# A nanobody against a MerR family transcriptional regulator

The starting design was a 113-residue nanobody whose three binding loops (CDRs) lay against a mostly helical surface of a MerR family transcriptional regulator from Eubacteriales.

Target sequence: MRIKEVAEEFGLLPTTLRFYEEKGLTPPVPRDAHGVRDYGEYERGWVKFIKCMRGAGCSIAMLQKYSRLCREGDETVPERLALLKAQYSALEEKERALKESLAVLRGKIDTYDQHLLQLEKKLRDTP

Starting nanobody: DVQLVESGGGLVQPGGSLRLSCAASESILFLLNLAWYRQGPGEQRELVAVIYMLGGAKYADSVKGRFTISRDNAKNMVYLLMSNLRPEDTAVYYCNRLRGGPWGQGTQVTVSS

Predicted structure:
């Protein structure tokens, strides 16, 4: 599968796919008989994974380390799992902060609704 | 360590089919590249098929087009569907990590008239 087709499949740019390969996030892509990148199921699986993890907020550096650990073998499974758990905890912290921000905004909105109701009453009662 | 237990072997006639199963003791298969190996009488253990953790499979030339490796991470299972079996496929089949590890007892496949 050609790079343009893979980019379209995953909603990415060809330059993004080249960047992923260059930075070691995804494995080297084999070339066909004409020297053109030919993505197989193995490479597309990695592209899908990296896109998903980027969407979950994983940094380039974290994914470089994760991908390197995968290539090093099964002894690195505990460290790979620790990386995933660390990202999960970071997302939990962001969720908590977002909930606090929503609570502040809801309080302000409720206050404005109360002020608007009082202003509306004041305008009706003023000659 | 993850324990991998093979099953589904048996006696089958040439041209027949068999599905081997490999059960994992722990729910970490999604972190591993997994493989089926086989060892015939008096032979060294050889790689038969690989299934990668994020997708894709690879096969030895001798089984390409006849065997299919698959996985079900929710059930902690890896499978090898063997079709059009030949006498030279007779071997003990093992499931393991791609880079190896402790070997199980394996499951015997015998292809004979």
């Amino acid at each position: 599968m050609r790079i343009k087709e893979v980019a379209e499949e995953f909603g990415l740019l060809p330059t993004t796919l080249r960047f992923y390969e260059e930075k070691g996030l995804t494995p080297p892509v084999p070339r066909d008989a004409h020297g053109v990148r030919d993505y197989g199921e193995y490479e597309r699986g990695w592209v899908k994974f990296i896109k998903c993890m980027r969407g979950a907020g994983c940094s380039i550096a974290m994914l470089q380390k994760y991908s390197r650990l995968c290539r090093e073998g099964d002894e690195t499974v505990p460290e790979r799992l620790a990386l995933l758990k660390a990202q999960y905890s970071a997302l939990e912290e962001k969720e908590r902060a977002l909930k606090e921000s929503l609570a502040v905004l809801r309080g302000k909105i409720d206050t404005y609704d109360q002020h608007l109701l009082q202003l509306e009453k004041k305008l009706r009662d003023t000659p | 360590d993850v324990q991998l237990v093979e099953s589904g072997g048996g006696l089958v006639q040439p041209g027949g089919s068999l599905r081997l199963s490999c059960a994992a003791s722990e729910s970490i298969l999604f972190l591993l590249n997994l493989a089926w190996y086989r060892q015939g009488p008096g032979e060294q253990r050889e790689l038969v098929a690989v299934i990668y953790m994020l997708g894709g499979a690879k096969y030895a030339d001798s089984v390409k087009g006849r065997f299919t490796i698959s996985r079900d991470n929710a059930k902690n299972m890896v499978y090898l569907l063997m079709s059009n079996l030949r006498p030279e496929d007779t071997a003990v089949y093992y499931c393991n990590r791609l880079r190896g590890g402790p070997w199980g007892q394996g499951t015997q496949v015998t292809v004979s008239s």

Residues are numbered sequentially along each chain, not by an antibody convention. All structures and effects on binding described here were computed, not measured.

In CDR1, Leu31 rested on target Val77 and made a backbone hydrogen bond to target Arg80, while Leu32 lay against target Asp74. In CDR2, Tyr52 met target Tyr42, Met53 met target Cys70, and Leu54 lay on target Trp46 and Phe49. In CDR3, Arg97 touched target Asp74, while Arg99 lay against target Gly73 and hydrogen-bonded to the backbone of target Arg71.

Each design was compared with the baseline, the best design up to that point. All mutations were in the nanobody.

## CDR1 and the helix around target Val77

The paired CDR1 mutations p.Leu31Phe and p.Leu32Phe were expected to enhance affinity. Phe31 kept the Val77 contact and backbone hydrogen bond, and reached further to target Leu81 and Leu84. Phe32 added target Val77 to its Asp74 contact, and binder Arg99 also came against Asp74. The larger rings probably covered this nonpolar helix face more fully, although neither could be credited alone. This design became the baseline.

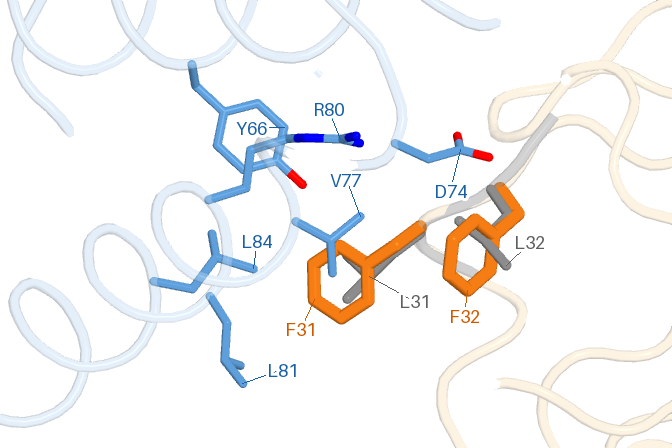
The p.Leu31Phe and p.Leu32Phe sites near target Asp74, Val77, Arg80, Leu81 and Leu84, with old side chains in gray, new ones in orange and target residues in blue. Throughout, dashed lines are the polar contacts of just the one model drawn; some don't hold up in repeat predictions, and the text doesn't count them.

## CDR2 and the surface from target Glu41 to Cys70

Adding p.Leu54Phe was also expected to enhance affinity. The ring retained leucine's contacts with target Trp46 and Phe49 and extended to Gly45. Glycine leaves a helix surface exposed, so a flat ring plausibly fitted there beside the aromatic side chains. The mutation was carried into the baseline.

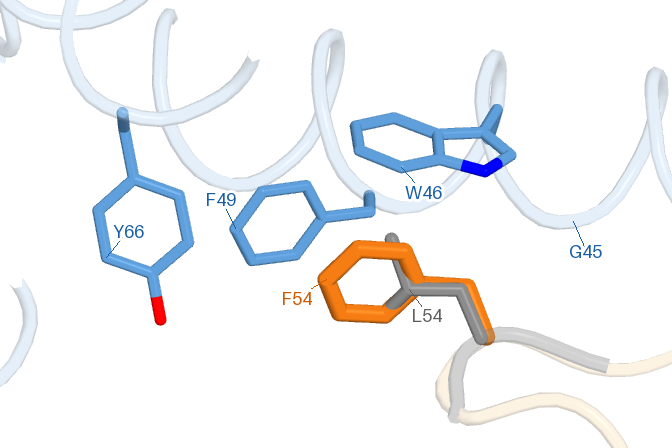
The p.Leu54Phe site with target Gly45, Trp46, Phe49 and Tyr66.

Combining p.Phe54Tyr with p.Arg97Gly in CDR3 was expected to reduce affinity sharply. Tyr54 gained packing and a hydrogen bond with target Tyr66 but left Gly45. Gly97 gave up the salt bridge that Arg97 formed with target Asp74 in the baseline. Binder Phe31 also lost its packing on Arg80, and Arg99 its hydrogen bond to Arg71. The new hydrogen bond apparently could not offset these losses.

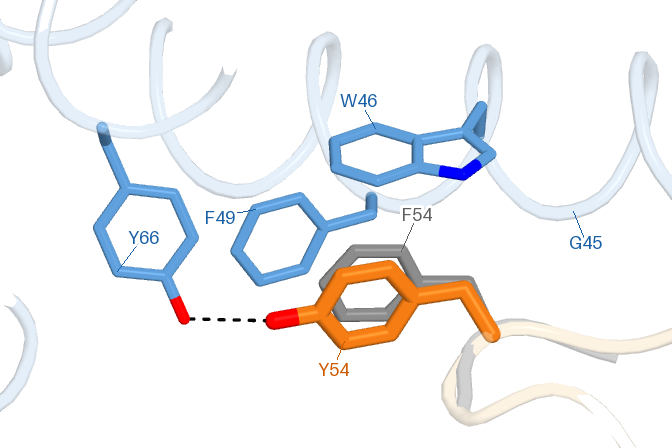
The p.Phe54Tyr site with target Gly45, Trp46, Phe49 and Tyr66.

With p.Met53Thr, affinity was expected to fall. Methionine had reached target Cys70, whereas threonine made no lasting contact. Its short, branched side chain probably could not span the gap.

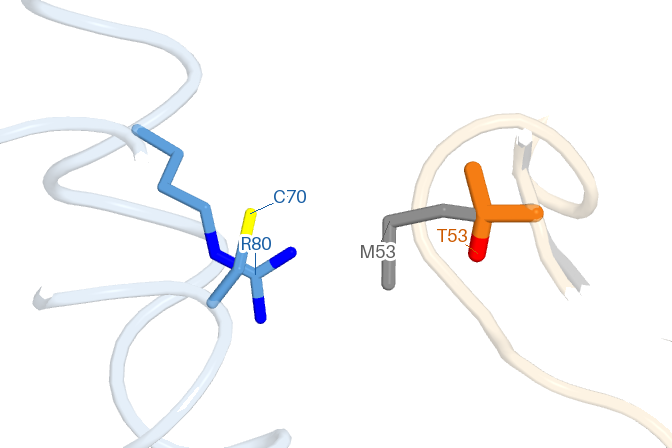
The p.Met53Thr site with target Cys70 and Arg80.

A large reduction in affinity was expected from p.Gly55His. Gly55 had only grazed target Glu41 and Tyr42, and histidine added a faint touch on Gly45. Binder Ala57 and Arg99 even gained hydrogen bonds, to target Glu41 and the Cys70 backbone respectively. The contacts did not explain the loss.

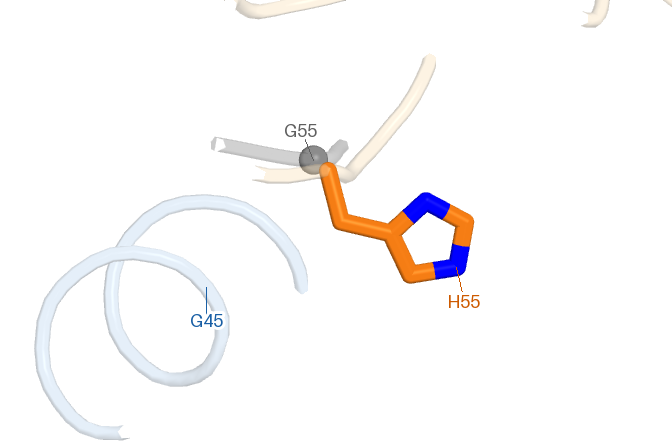
The p.Gly55His site with target Gly45.

The mutation p.Tyr52Thr was expected to reduce affinity greatly. Tyr52 had lain against target Tyr42, and with threonine the nanobody could no longer be placed reliably. This suggested that the aromatic contact helped to seat CDR2.

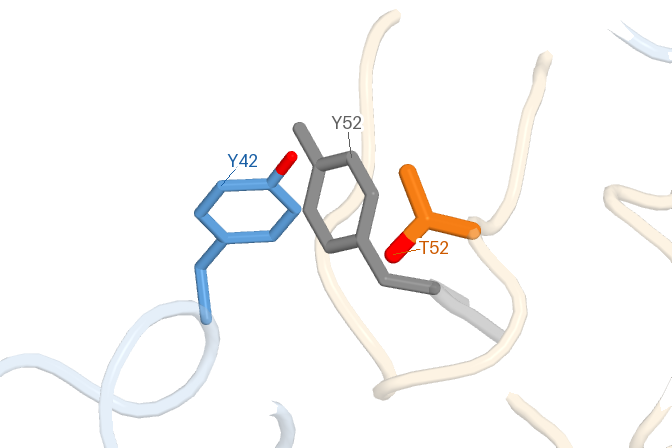
The p.Tyr52Thr site with target Tyr42.

## Positions 31 and 52 to 55 across the helical face

Together, p.Phe31Leu and p.Tyr52Phe were expected to reduce affinity. Leu31 kept target Val77, Leu81 and the backbone hydrogen bond, but no longer packed against Arg80 or Leu84. Phe52 still met target Tyr42, while binder Phe30 lost a baseline contact with target Phe49. Leucine's shorter reach was a plausible cause, though the missing hydroxyl at position 52 could also have mattered.

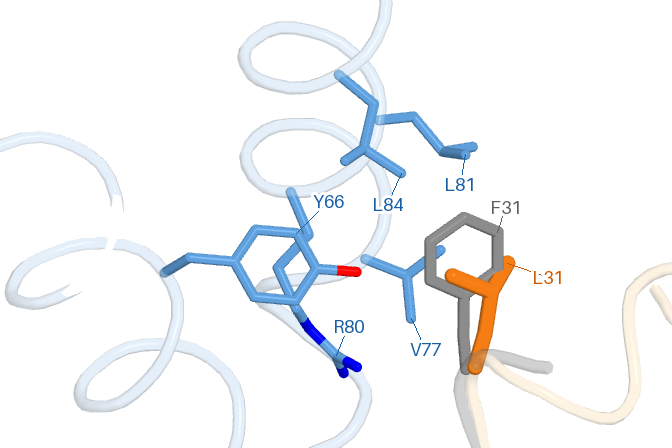
The p.Phe31Leu site with target Tyr66, Val77, Arg80, Leu81 and Leu84.

For p.Gly55Asp, the expected drop in affinity was steep. Aspartate only brushed target Glu41. Binder Ala57 gained a backbone hydrogen bond to that residue, but Phe30 left target Phe49. Repulsion from Glu41 was possible, yet could not explain the similar result with histidine.

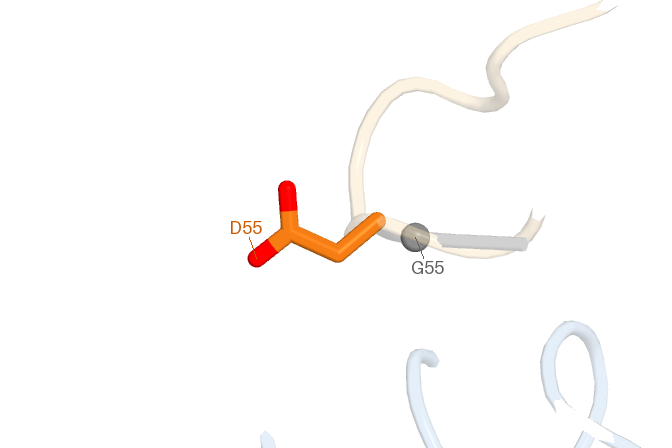
The p.Gly55Asp site, with no target residue close enough to be drawn.

Affinity was expected to decline markedly with p.Gly55Trp. Where glycine had sat lightly beside target Glu41 and Tyr42, the bulky indole left the binding position uncertain. The loop may have lacked room for it or needed glycine's backbone freedom.

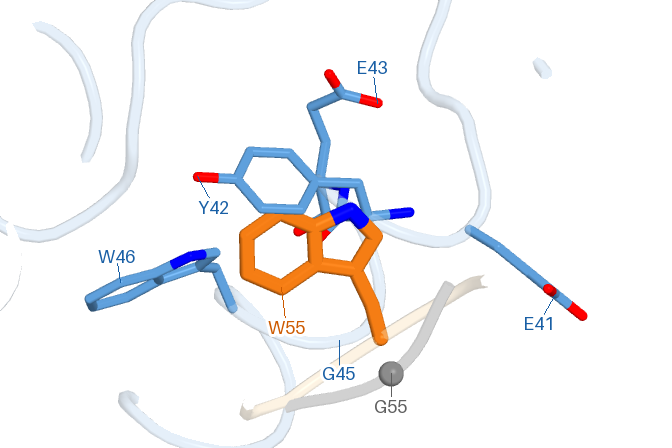
The p.Gly55Trp variant laid onto the baseline pose, with target Glu41, Tyr42, Glu43, Gly45 and Trp46.

The pair p.Phe31Lys and p.Phe54Met was expected to reduce affinity severely, and no dependable arrangement of the complex emerged. Lysine would bring a positive charge to the nonpolar patch beside target Arg80, and methionine would replace the ring on target Trp46 and Phe49 with a flexible chain. Either could have contributed.

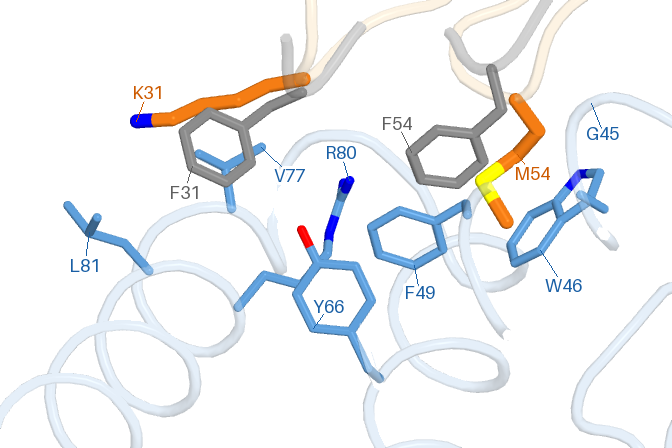
The p.Phe31Lys and p.Phe54Met variant laid onto the baseline pose, with target Trp46, Phe49, Val77, Arg80 and Leu81.

## CDR2 and CDR3 beside target Glu41 and Asp74

Introducing p.Gly56Ser in CDR2 and p.Gly100Asp in CDR3 was expected to cost much affinity. Gly56 had skimmed target Glu41 and Tyr42, and Gly100 had skimmed target Asp74. The variant's orientation was unresolved. Altered loop geometry or an acid placed near Asp74 might have been responsible.

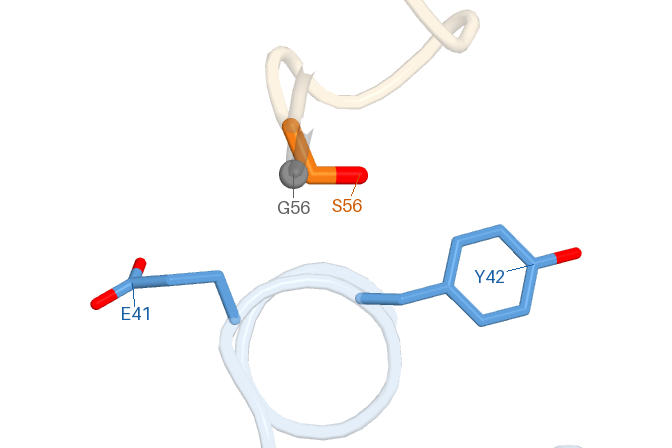
The p.Gly56Ser site with target Glu41 and Tyr42.

The design carrying p.Gly55Ile was expected to have far lower affinity, and it had no trustworthy placement. Aromatic, acidic and aliphatic replacements had now all fared poorly, which pointed to a need for glycine itself, perhaps for a backbone turn that other residues adopt less easily.

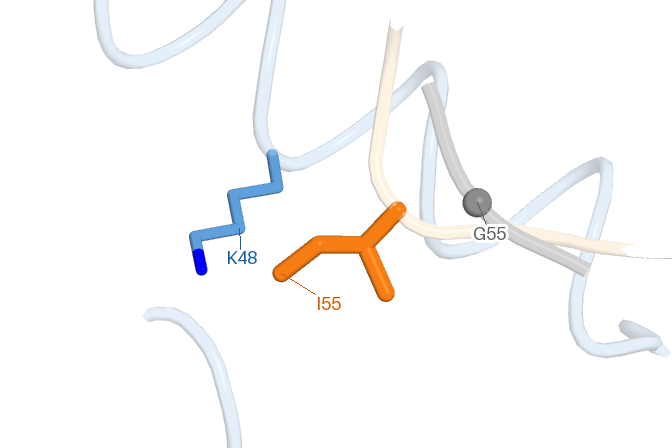
The p.Gly55Ile site with target Lys48.

A major loss of affinity was expected when p.Gly56Asn accompanied p.Arg99Thr. The interface could not be modelled with confidence. Threonine was probably too short to reproduce arginine's hold on the target's Arg71 backbone, Gly73 and Asp74, but its effect could not be separated from that of Asn56.

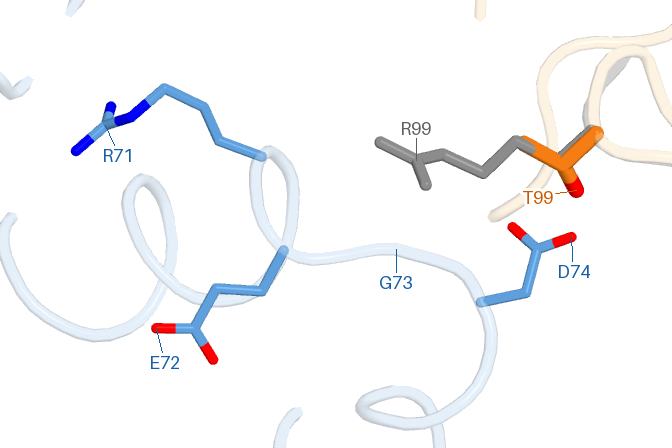
The p.Arg99Thr site in the variant laid onto the baseline pose, with target Arg71, Glu72, Gly73 and Asp74.

The combination of p.Phe54Tyr and p.Gly56Leu was expected to reduce affinity substantially. Tyr54 had allowed a defined complex in an earlier design, but here none was evident. Added bulk beside target Glu41 and Tyr42 may have disturbed CDR2, although neither mutation was tested alone.

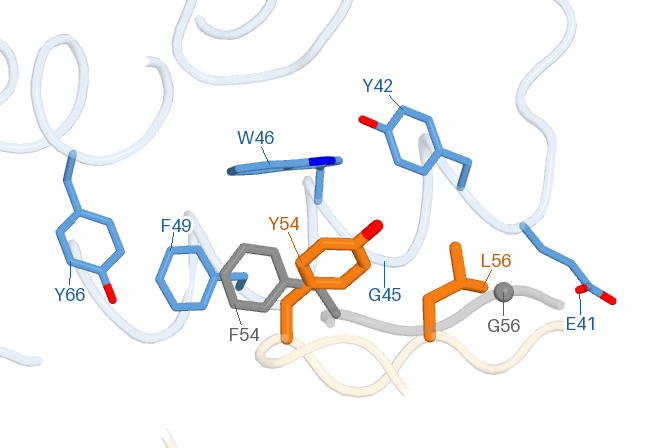
The p.Phe54Tyr and p.Gly56Leu sites with target Glu41, Tyr42, Gly45, Trp46, Phe49 and Tyr66.

With p.Tyr52Lys and p.Gly55Ser, expected affinity fell a long way, and the docking geometry was unclear. The pair removed both the ring facing target Tyr42 and the nearby glycine, each of which had been sensitive to other replacements.

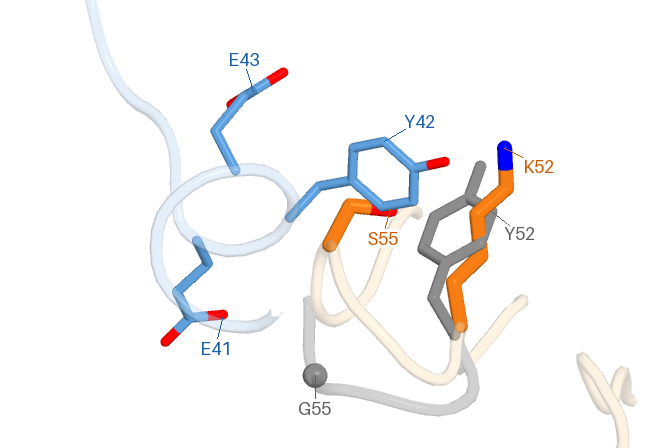
The p.Tyr52Lys and p.Gly55Ser variant laid onto the baseline pose, with target Glu41, Tyr42 and Glu43.

## CDR2 and CDR3 around target Trp46 and Gly73

Pairing p.Phe54Ile with p.Gly56Val was expected to reduce affinity. Ile54 kept the ring's partners and added target Tyr42, and Val56 settled against target Glu41 and Tyr42. Binder Arg97 gained packing on Asp74, but Phe30 left target Phe49 and Arg99 left target Gly73 and Asp74. Position 56 could thus hold a side chain, though the local gains seemed to come at the expense of the other loops.

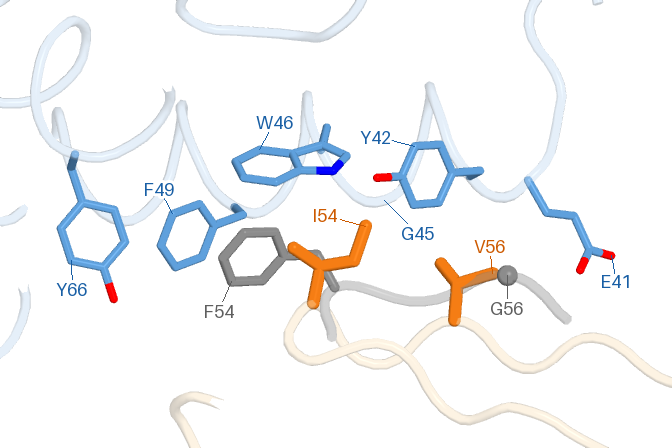
The p.Phe54Ile and p.Gly56Val sites with target Glu41, Tyr42, Gly45, Trp46, Phe49 and Tyr66.

On its own, p.Phe54Gln was expected to reduce affinity considerably. Glutamine still reached target Trp46 and Phe49 but lost Gly45, and binder Phe30 slipped off Phe49. A polar amide was probably a poor match for this aromatic patch.

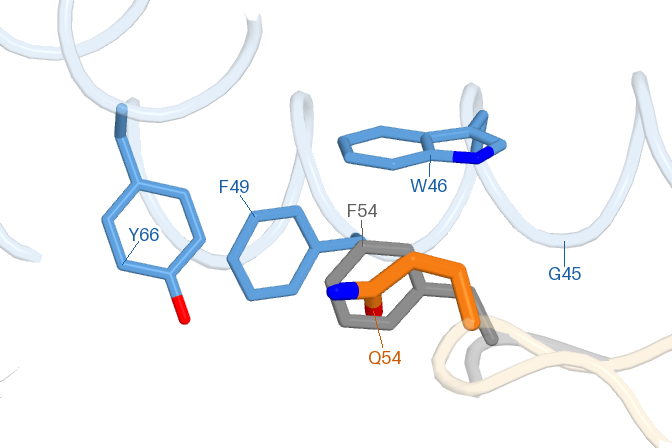
The p.Phe54Gln site with target Gly45, Trp46, Phe49 and Tyr66.

Much weaker affinity was expected for p.Gly56Arg. Although target Glu41 offered an opposite charge nearby, no convincing binding mode was found. The long side chain may have been hard to accommodate in the loop.

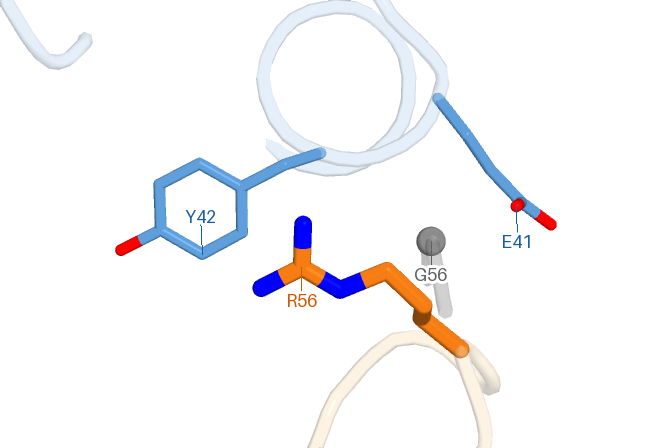
The p.Gly56Arg site with target Glu41 and Tyr42.

The mutations p.Phe54Leu and p.Gly100Arg were together expected to reduce affinity heavily. Leu54 lost target Gly45, undoing the earlier gain. Arg100 found no stable partner despite the nearby target Asp74, and binder Arg99 lost its Arg71 hydrogen bond and Gly73 contact. Both loops probably contributed.

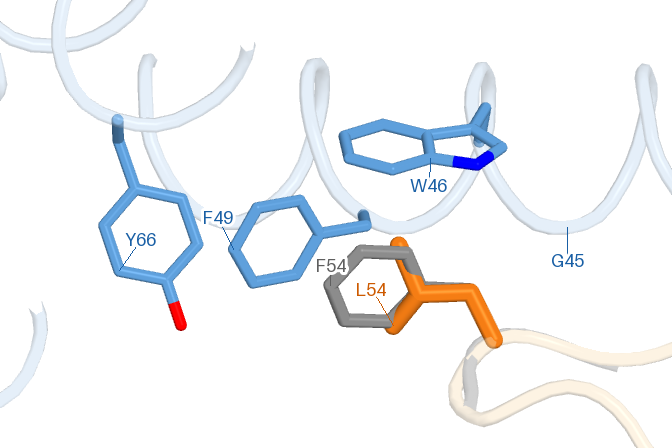
The p.Phe54Leu site with target Gly45, Trp46, Phe49 and Tyr66.

## The complete interface

The best design carried p.Leu31Phe, p.Leu32Phe and p.Leu54Phe. Its interface was modelled with confidence, and it was expected to have much higher affinity than the starting nanobody.

Final nanobody: DVQLVESGGGLVQPGGSLRLSCAASESILFFFNLAWYRQGPGEQRELVAVIYMFGGAKYADSVKGRFTISRDNAKNMVYLLMSNLRPEDTAVYYCNRLRGGPWGQGTQVTVSS

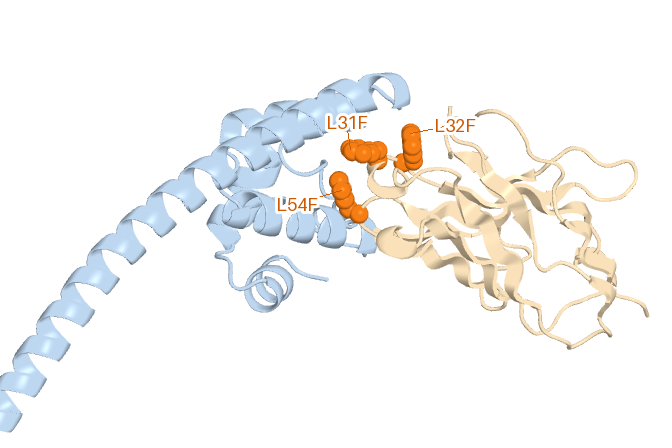
The whole final complex, with the target in pale blue, the nanobody in pale orange and the side chains of p.Leu31Phe, p.Leu32Phe and p.Leu54Phe as orange spheres.

The predictions favored aromatic coverage of two target patches. Binder Phe31 and Phe32, introduced as a pair, covered the stretch from Asp74 to Leu84, while Phe54 covered Gly45, Trp46 and Phe49 with support from Phe30. They also favored a ring at binder position 52 against target Tyr42 and a long nonpolar side chain at 53 to reach target Cys70.

In CDR3, the favored design kept Arg97 for the salt bridge to target Asp74, Arg99 for the target's Arg71 backbone, and Gly100, although these positions were changed only alongside others. The predictions argued against a polar residue at 54, shorter side chains at 52 and 53, and replacing Gly55 or, on thinner evidence, Gly56, even though both glycines made little contact with the target.